Biochemist: How does a small protein grip an exposed sheet where isoleucine and valine side chains lie among lysines, arginines and a glutamate? It has to cover the greasy surface without stranding those charges away from water.

Our target is a CYTH domain-containing protein: MYDQIERELKVLITKDEYETLLRSYDFGKPVIQKNVYFDDDKGSVRQLGALRIRTVNGKRILTLKIRKDSITQTELEKETDTENISAITDSEIRNWFALYQIPDALHPFASSETVRRIAELPNAELCLDISRFGNRTDYEIEYEYKKDHDGIHCFNEILSRVGLVYEKNAPSKLARAVQYSSDQNL

The starting minibinder, where all substitutions are made, is: GKTYTLDQEIIIKKGKKSVPVQVTVKAKSTDDAEVYVDGKKVDVFIVVNKEGENLMVMFQISKKVDGETYSASVIVTISPDSSDAEVEVNSD

The two are predicted to dock like this:
Amino acid sequence: MYDQIERELKVLITKDEYETLLRSYDFGKPVIQKNVYFDDDKGSVRQLGALRIRTVNGKRILTLKIRKDSITQTELEKETDTENISAITDSEIRNWFALYQIPDALHPFASSETVRRIAELPNAELCLDISRFGNRTDYEIEYEYKKDHDGIHCFNEILSRVGLVYEKNAPSKLARAVQYSSDQNL
Amino acid sequence: GKTYTLDQEIIIKKGKKSVPVQVTVKAKSTDDAEVYVDGKKVDVFIVVNKEGENLMVMFQISKKVDGETYSASVIVTISPDSSDAEVEVNSD
Repeated sequence: MYDQIERELKVLITKDEYETLLRSYDFGKPVIQKNVYFDDDKGSVRQLGALRIRTVNGKRILTLKIRKDSITQTELEKETDTENISAITDSEIRNWFALYQIPDALHPFASSETVRRIAELPNAELCLDISRFGNRTDYEIEYEYKKDHDGIHCFNEILSRVGLVYEKNAPSKLARAVQYSSDQNL
Repeated sequence: GKTYTLDQEIIIKKGKKSVPVQVTVKAKSTDDAEVYVDGKKVDVFIVVNKEGENLMVMFQISKKVDGETYSASVIVTISPDSSDAEVEVNSD
């Protein structure tokens, strides 16, 4: 059983800012991540965090995220053979669902597609993301801690290249997927 | 809008093994592209750019050879004047 704490800072950026940052650091090759998010009709999982199956290069990864604070969450991940969350029989995953009281009546309710590039820094991973939510496209930079340090200072040095300052995390990709779907119905 | 067609062989790596796939990208406008992998249409994630900016066509490919599946993420970036295209492949 893996119990992993994730700390990250994230800011939405423009396409021009994305391109400037891409040239400024040693970003690796792109990875396309297709995400499907699951919840019940009451939104029970969203009250705790997020549950998704992410497909990357033909591999499927279940991720259960449990919120701890504005930049910190528990992240439980395991490879799975299916996109059908009801068909998962893996005992470790079922134990996570029991531990966090994840409901039985789960269905897909949101999705997103992200192209991610990663640059390794001494104390963090720097991620540049292009994300699609239906017909909406966002550009985003994330600073994922690898160890304790003054991450806000380090992130602000990076953001200064494009004239930005970190103040608070942008909404999660799930939150944006949900909001953008609602905006189409106005 | 301009029409651009790329027809190129891409190598997918898996450990020490590699396999070729034939990729065709047909970009008809800033928001319309079709991708074929070994003649088979695949789903496309496209980022629509402002006029005069690069067009990025992003997709995943996979091919089964001798019971093994080879997969990769691909970005094709097409210049604003359609004179140049860059292909990035990640099979990790």

Structural biologist: Each round is compared with the template, the best design so far. All structures and outcomes are computed, with no experiment behind them.

Biochemist: Binder S73 touches target V31 and hydrogen-bonds to N57 and the I32 backbone. Is S73->I likely to gain or lose affinity?

Structural biologist: Likely neither; predicted affinity holds, and the template stays. Isoleucine rests against target P30 and I32, perhaps making up for the lost hydrogen bonds with nonpolar contact.

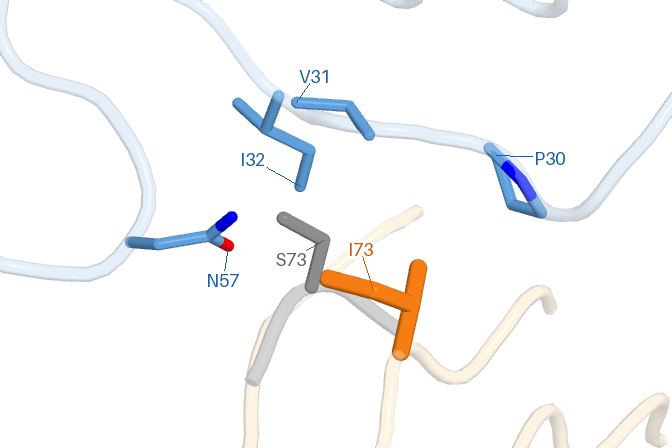
S73->I, with the old side chain gray, the new one orange, and target P30, V31, I32 and N57 blue. Throughout, dashed lines are the polar contacts of just the one model drawn; the text follows the consensus of the predictions, so the two can differ.

Biochemist: Tighter or looser after V44->I, F45->Y, F59->Q and N90->L? V44's backbone bonds to target R132, F45 covers target V115 and I130, F59 grazes target I32, and N90 meets target K29 and P30.

Structural biologist: Much looser, by prediction. No reliable binding arrangement emerges, and the four effects cannot be separated.

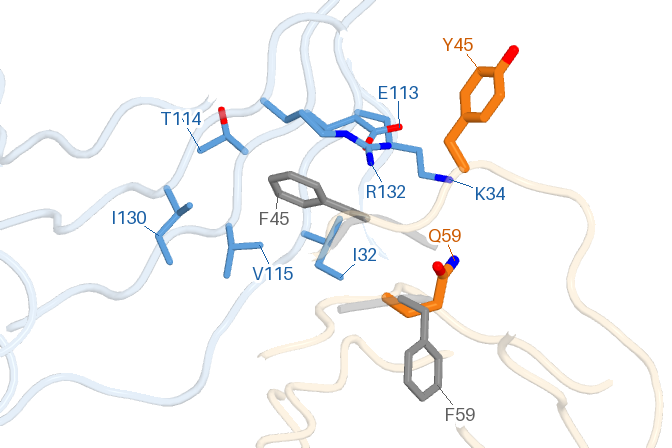
F45->Y and F59->Q laid onto the earlier pose, near target I32, V115, I130 and R132.

Biochemist: Is binding impaired by S73->V, which replaces that serine bonded to target I32 and N57?

Structural biologist: Not at all; predicted binding is greatly enhanced, and this becomes the template. Valine sits against target P30 and I32, while binder D43 gains a salt bridge to target K34. Isoleucine gives those contacts too, so I infer that the smaller branched side chain fits better.

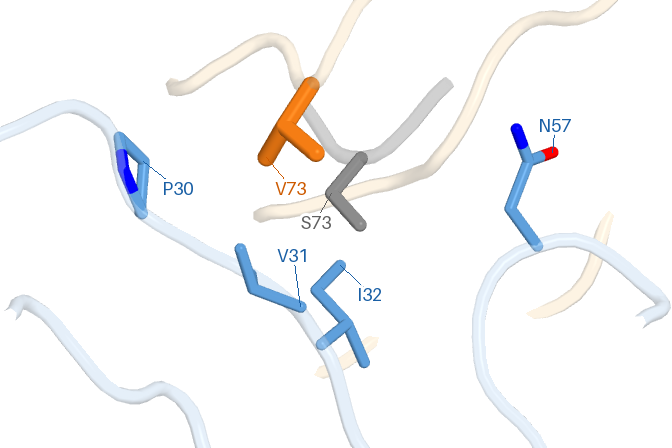
S73->V beside target P30, V31, I32 and N57.

Biochemist: Any binding benefit from S91->N? The serine, in the binder's last strand, makes a backbone hydrogen bond to target K29.

Structural biologist: Yes, a predicted benefit, and it is carried forward. Asparagine keeps the same backbone bond, so the contacts don't explain the gain.

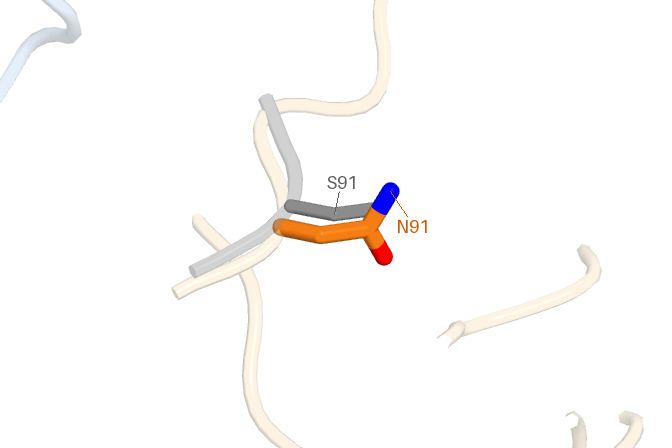
S91->N, with no target residue close enough to draw.

Biochemist: Assess V44->K, F45->L, S62->H and I75->E together. F45 spans the target patch around V115 and I130. The others make light contact: V44 with target E113 and R132, S62 with target N57, and I75 with target P30 and R117.

Structural biologist: A large affinity loss is predicted, with no convincing complex. Losing the ring or adding charges could be responsible, but this round isolates neither.

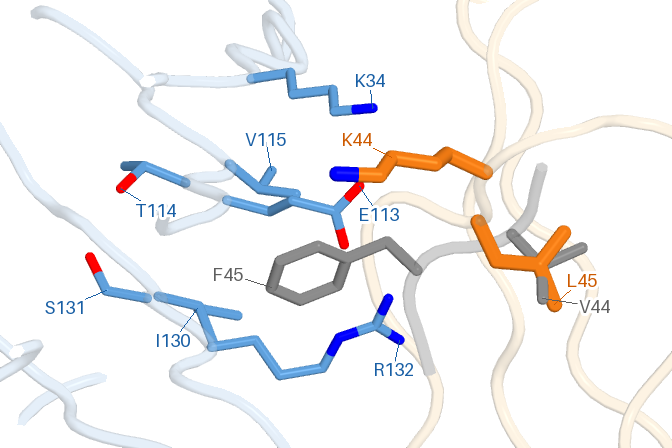
F45->L and V44->K laid onto the earlier pose, near target E113, V115, I130 and R132.

Biochemist: Binder N90 now leans on target P30. Tighter or looser after N90->Y?

Structural biologist: Neither, really, in the prediction, so the template keeps asparagine. Tyrosine reaches target K29 as well as P30, apparently adding little here.

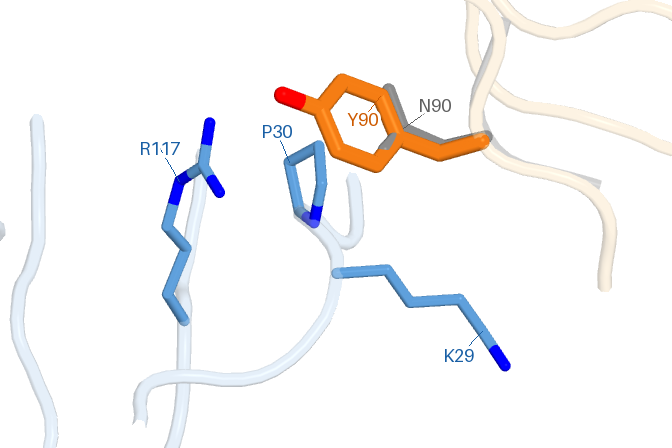
N90->Y beside target K29, P30 and R117.

Biochemist: Is binding impaired by M58->A? That methionine extends from the binder's fifth strand onto target V115.

Structural biologist: Yes, it is predicted to be impaired. Alanine only brushes target I32 and V115, and binder Q60 loses contact with target N57. A methyl group probably leaves nonpolar surface poorly covered.

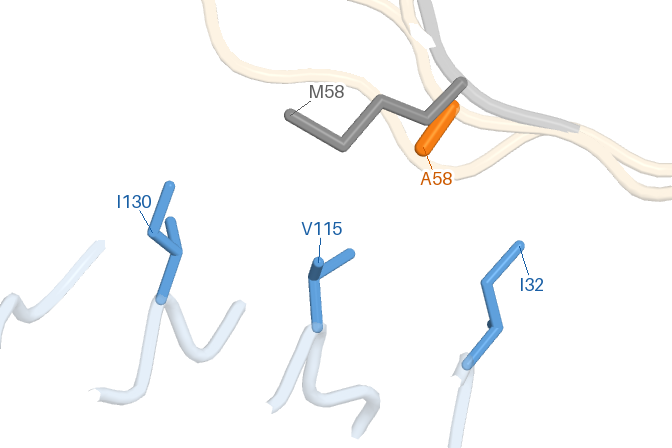
M58->A beside target I32, V115 and I130.

Biochemist: Any benefit from K2->L, at a loop position with no persistent target contact?

Structural biologist: No benefit and no harm are predicted, and lysine stays. Leucine doesn't engage the target either, which presumably explains it.

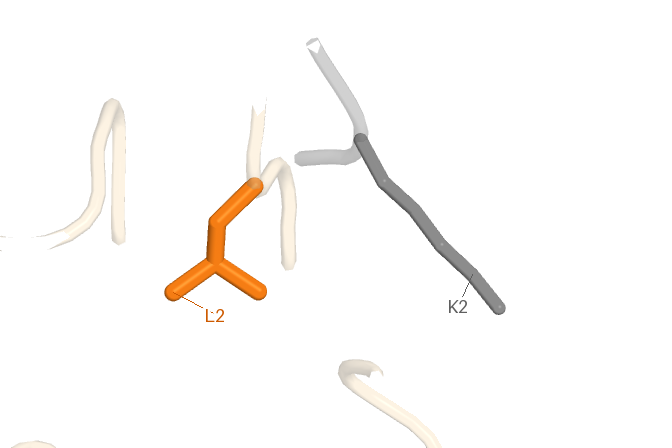
K2->L, with no target residue near enough to show.

Biochemist: Is affinity likely to rise or fall with I11->T, E53->D, Q60->R and V73->S? I11 is off the interface, E53 pairs with target K15, Q60 touches target N57, and V73 covers target P30 and I32.

Structural biologist: It is expected to fall sharply, and the binder sits differently. Its T11 and D53 make no lasting contact, R60 skims target E113, and S73 touches target I32 and bonds to E113. Losing both the salt bridge and the valine plausibly contributes.

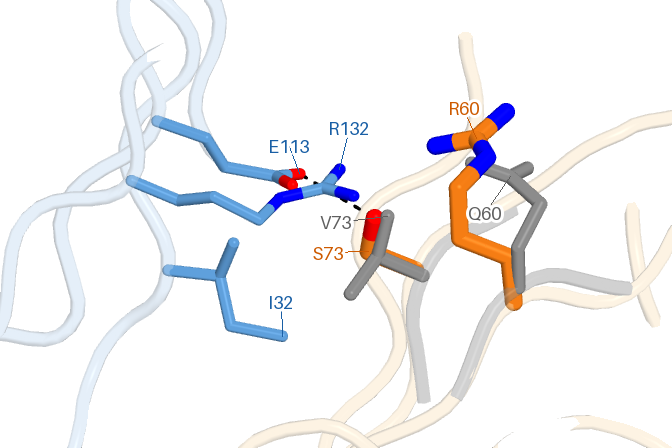
V73->S and Q60->R near target I32, E113 and R132, with the old binder laid onto the new pose.

Biochemist: Tighter or looser after F45->L alone? The ring, on the fourth strand, contacts target E113, T114, V115, I130, S131 and R132.

Structural biologist: Far looser, as modelled, with no dependable placement of the binder. Leucine is also hydrophobic, so this patch seems to need phenylalanine's broad, flat face.

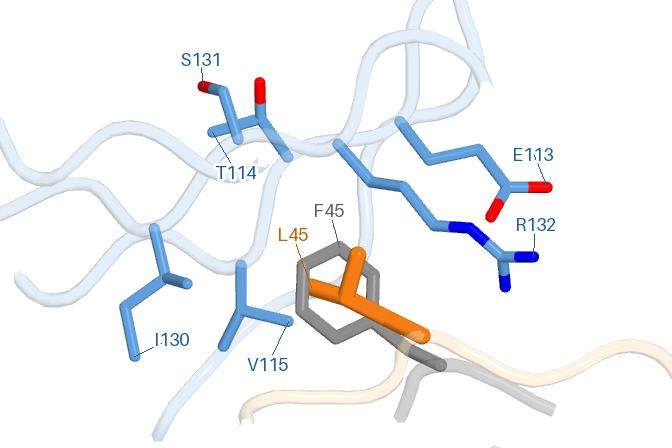
F45->L beside target E113, T114, V115, I130, S131 and R132.

Biochemist: Is binding impaired by V44->I, V73->E, N91->Q and D92->N? V44 grazes target E113 and R132, V73 covers target P30 and I32, N91's backbone bonds to target K29, and D92 skims target K29 and N57.

Structural biologist: Yes, severely in the prediction, and the binder shifts. Its I44 backbone bonds to target R132, E73 bonds to the target's I32 backbone, Q91 disengages, and N92 brushes target N57 and G58. A carboxylate facing nonpolar surface is one suspect.

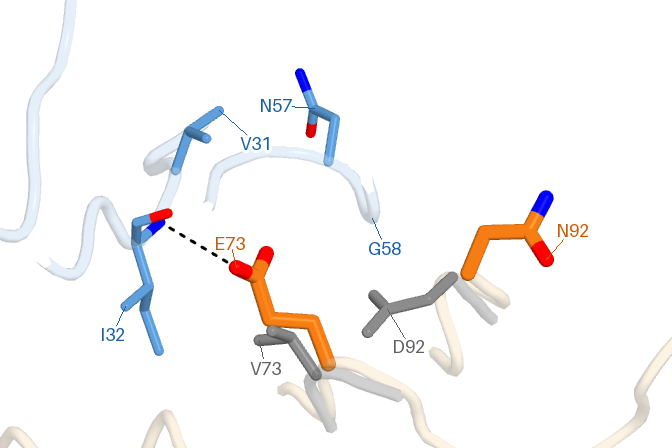
V73->E and D92->N near target V31, I32, N57 and G58, with the old binder laid onto the new pose.

Biochemist: Any benefit from I75->L? This sixth-strand isoleucine only lightly meets target P30 and R117.

Structural biologist: None. It's a major predicted liability, leaving no well-defined complex. Such light contacts don't explain that, though isoleucine's beta branching may support the strand.

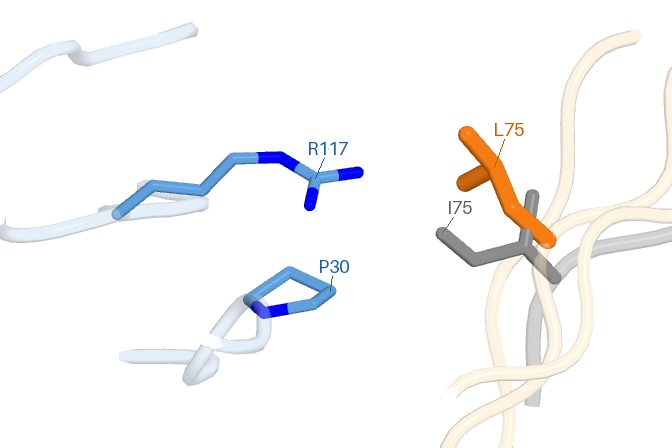
I75->L beside target P30 and R117.

Biochemist: Assess V48->P, M58->A, V87->I and N90->Y. Neither valine has a steady target contact, while M58 lies on target V115 and N90 on target P30.

Structural biologist: An affinity gain is predicted, and all four enter the template. Binder P48 meets target R132, and Y90 covers target K29 and P30 while hydrogen-bonding to R117. Binder A58 makes only glancing contact, and I87 no steady contact. Alone, M58->A hurts and N90->Y is neutral, so the gain probably involves the other substitutions or the combination.

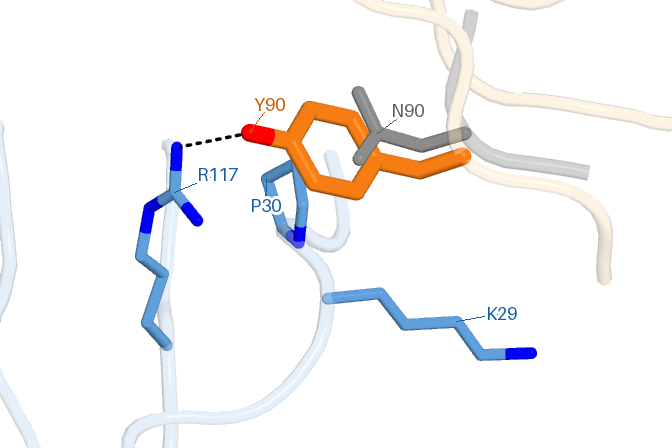
N90->Y with target K29, P30 and R117.

Biochemist: Tighter or looser after T77->I, at a sixth-strand position with no regular target partner?

Structural biologist: Neither, by prediction, so threonine stays. Isoleucine finds no partner either, and its extra hydrophobicity seems to go unused.

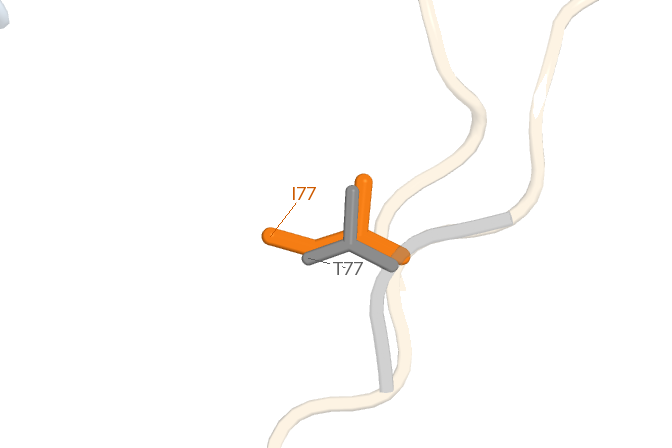
T77->I, with no target residue close enough to draw.

Biochemist: Is binding impaired by F59->V, where the ring just grazes target I32?

Structural biologist: No, predicted binding is preserved, and the template is unchanged. Valine grazes the same residue, suggesting that this ring contributes little to the interface.

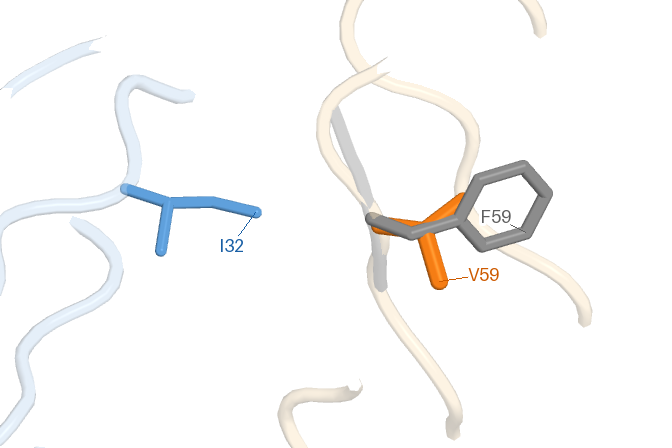
F59->V beside target I32.

Biochemist: Binder I75 now rests against target P30. Any benefit from I75->K?

Structural biologist: None; a large loss is predicted. The binder repositions, with lysine against target I32. A positive charge near target R117 may be unwelcome, but leucine's result suggests that shape matters too.

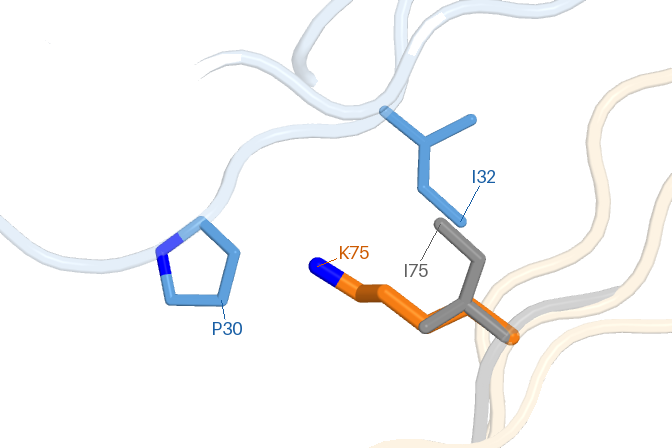
I75->K near target P30 and I32, with the old binder laid onto the new pose.

Biochemist: Is V73->I likely to gain or lose affinity, given valine's seat on target P30 and I32?

Structural biologist: It is predicted to lose affinity. Isoleucine keeps both contacts, but binder Q60 parts from target N57. The extra carbon may hold the surfaces slightly apart.

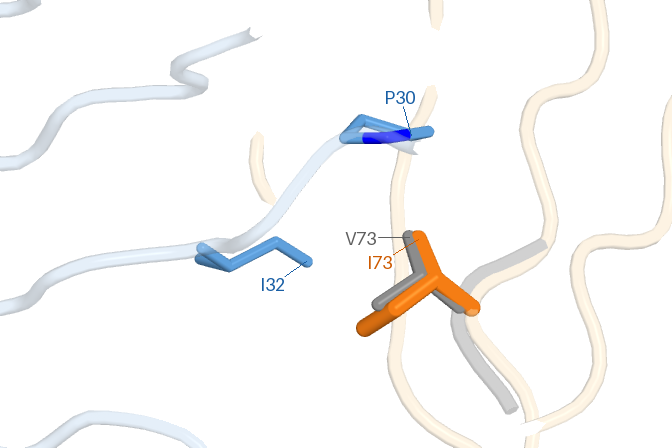
V73->I beside target P30 and I32.

Biochemist: Which design comes out best overall?

Structural biologist: The template carrying V48->P, M58->A, S73->V, V87->I, N90->Y and S91->N. Its interface is confidently modelled, and its predicted binding is far better than the starting design's.

Its sequence is: GKTYTLDQEIIIKKGKKSVPVQVTVKAKSTDDAEVYVDGKKVDVFIVPNKEGENLMVAFQISKKVDGETYSAVVIVTISPDSSDAEIEVYND

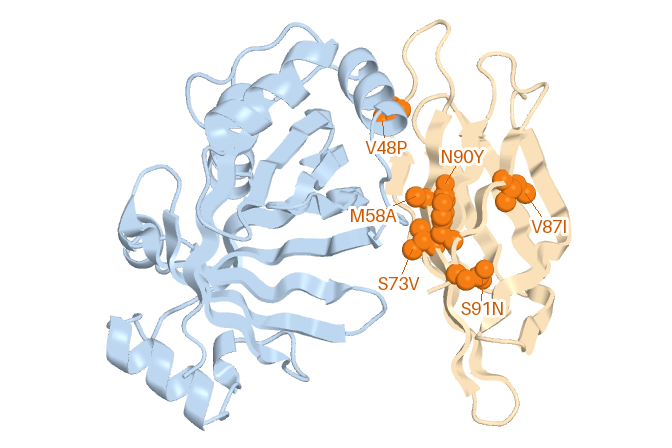
The final complex, with the target pale blue, the binder pale orange, and side chains that differ from the start as orange spheres.

Biochemist: So what does this target want from a binder?

Structural biologist: The predictions favor closely fitted nonpolar side chains: phenylalanine at binder position 45 across target V115, I130 and R132, valine at 73 against target P30 and I32, and isoleucine at 75 beside target P30. Asparagine at 91 is also favored, for unclear reasons.

Around that center, the best model pairs binder D43 and E53 with target K34 and K15, puts binder P48 on target R132, and bonds binder Y90 to target R117, though none of these contacts is shown to help alone. The predictions argue against leucine at 45 or 75, lysine at 75, serine or isoleucine at 73, and trimming M58 by itself. Even an exchange of one hydrophobic residue for another can be costly here.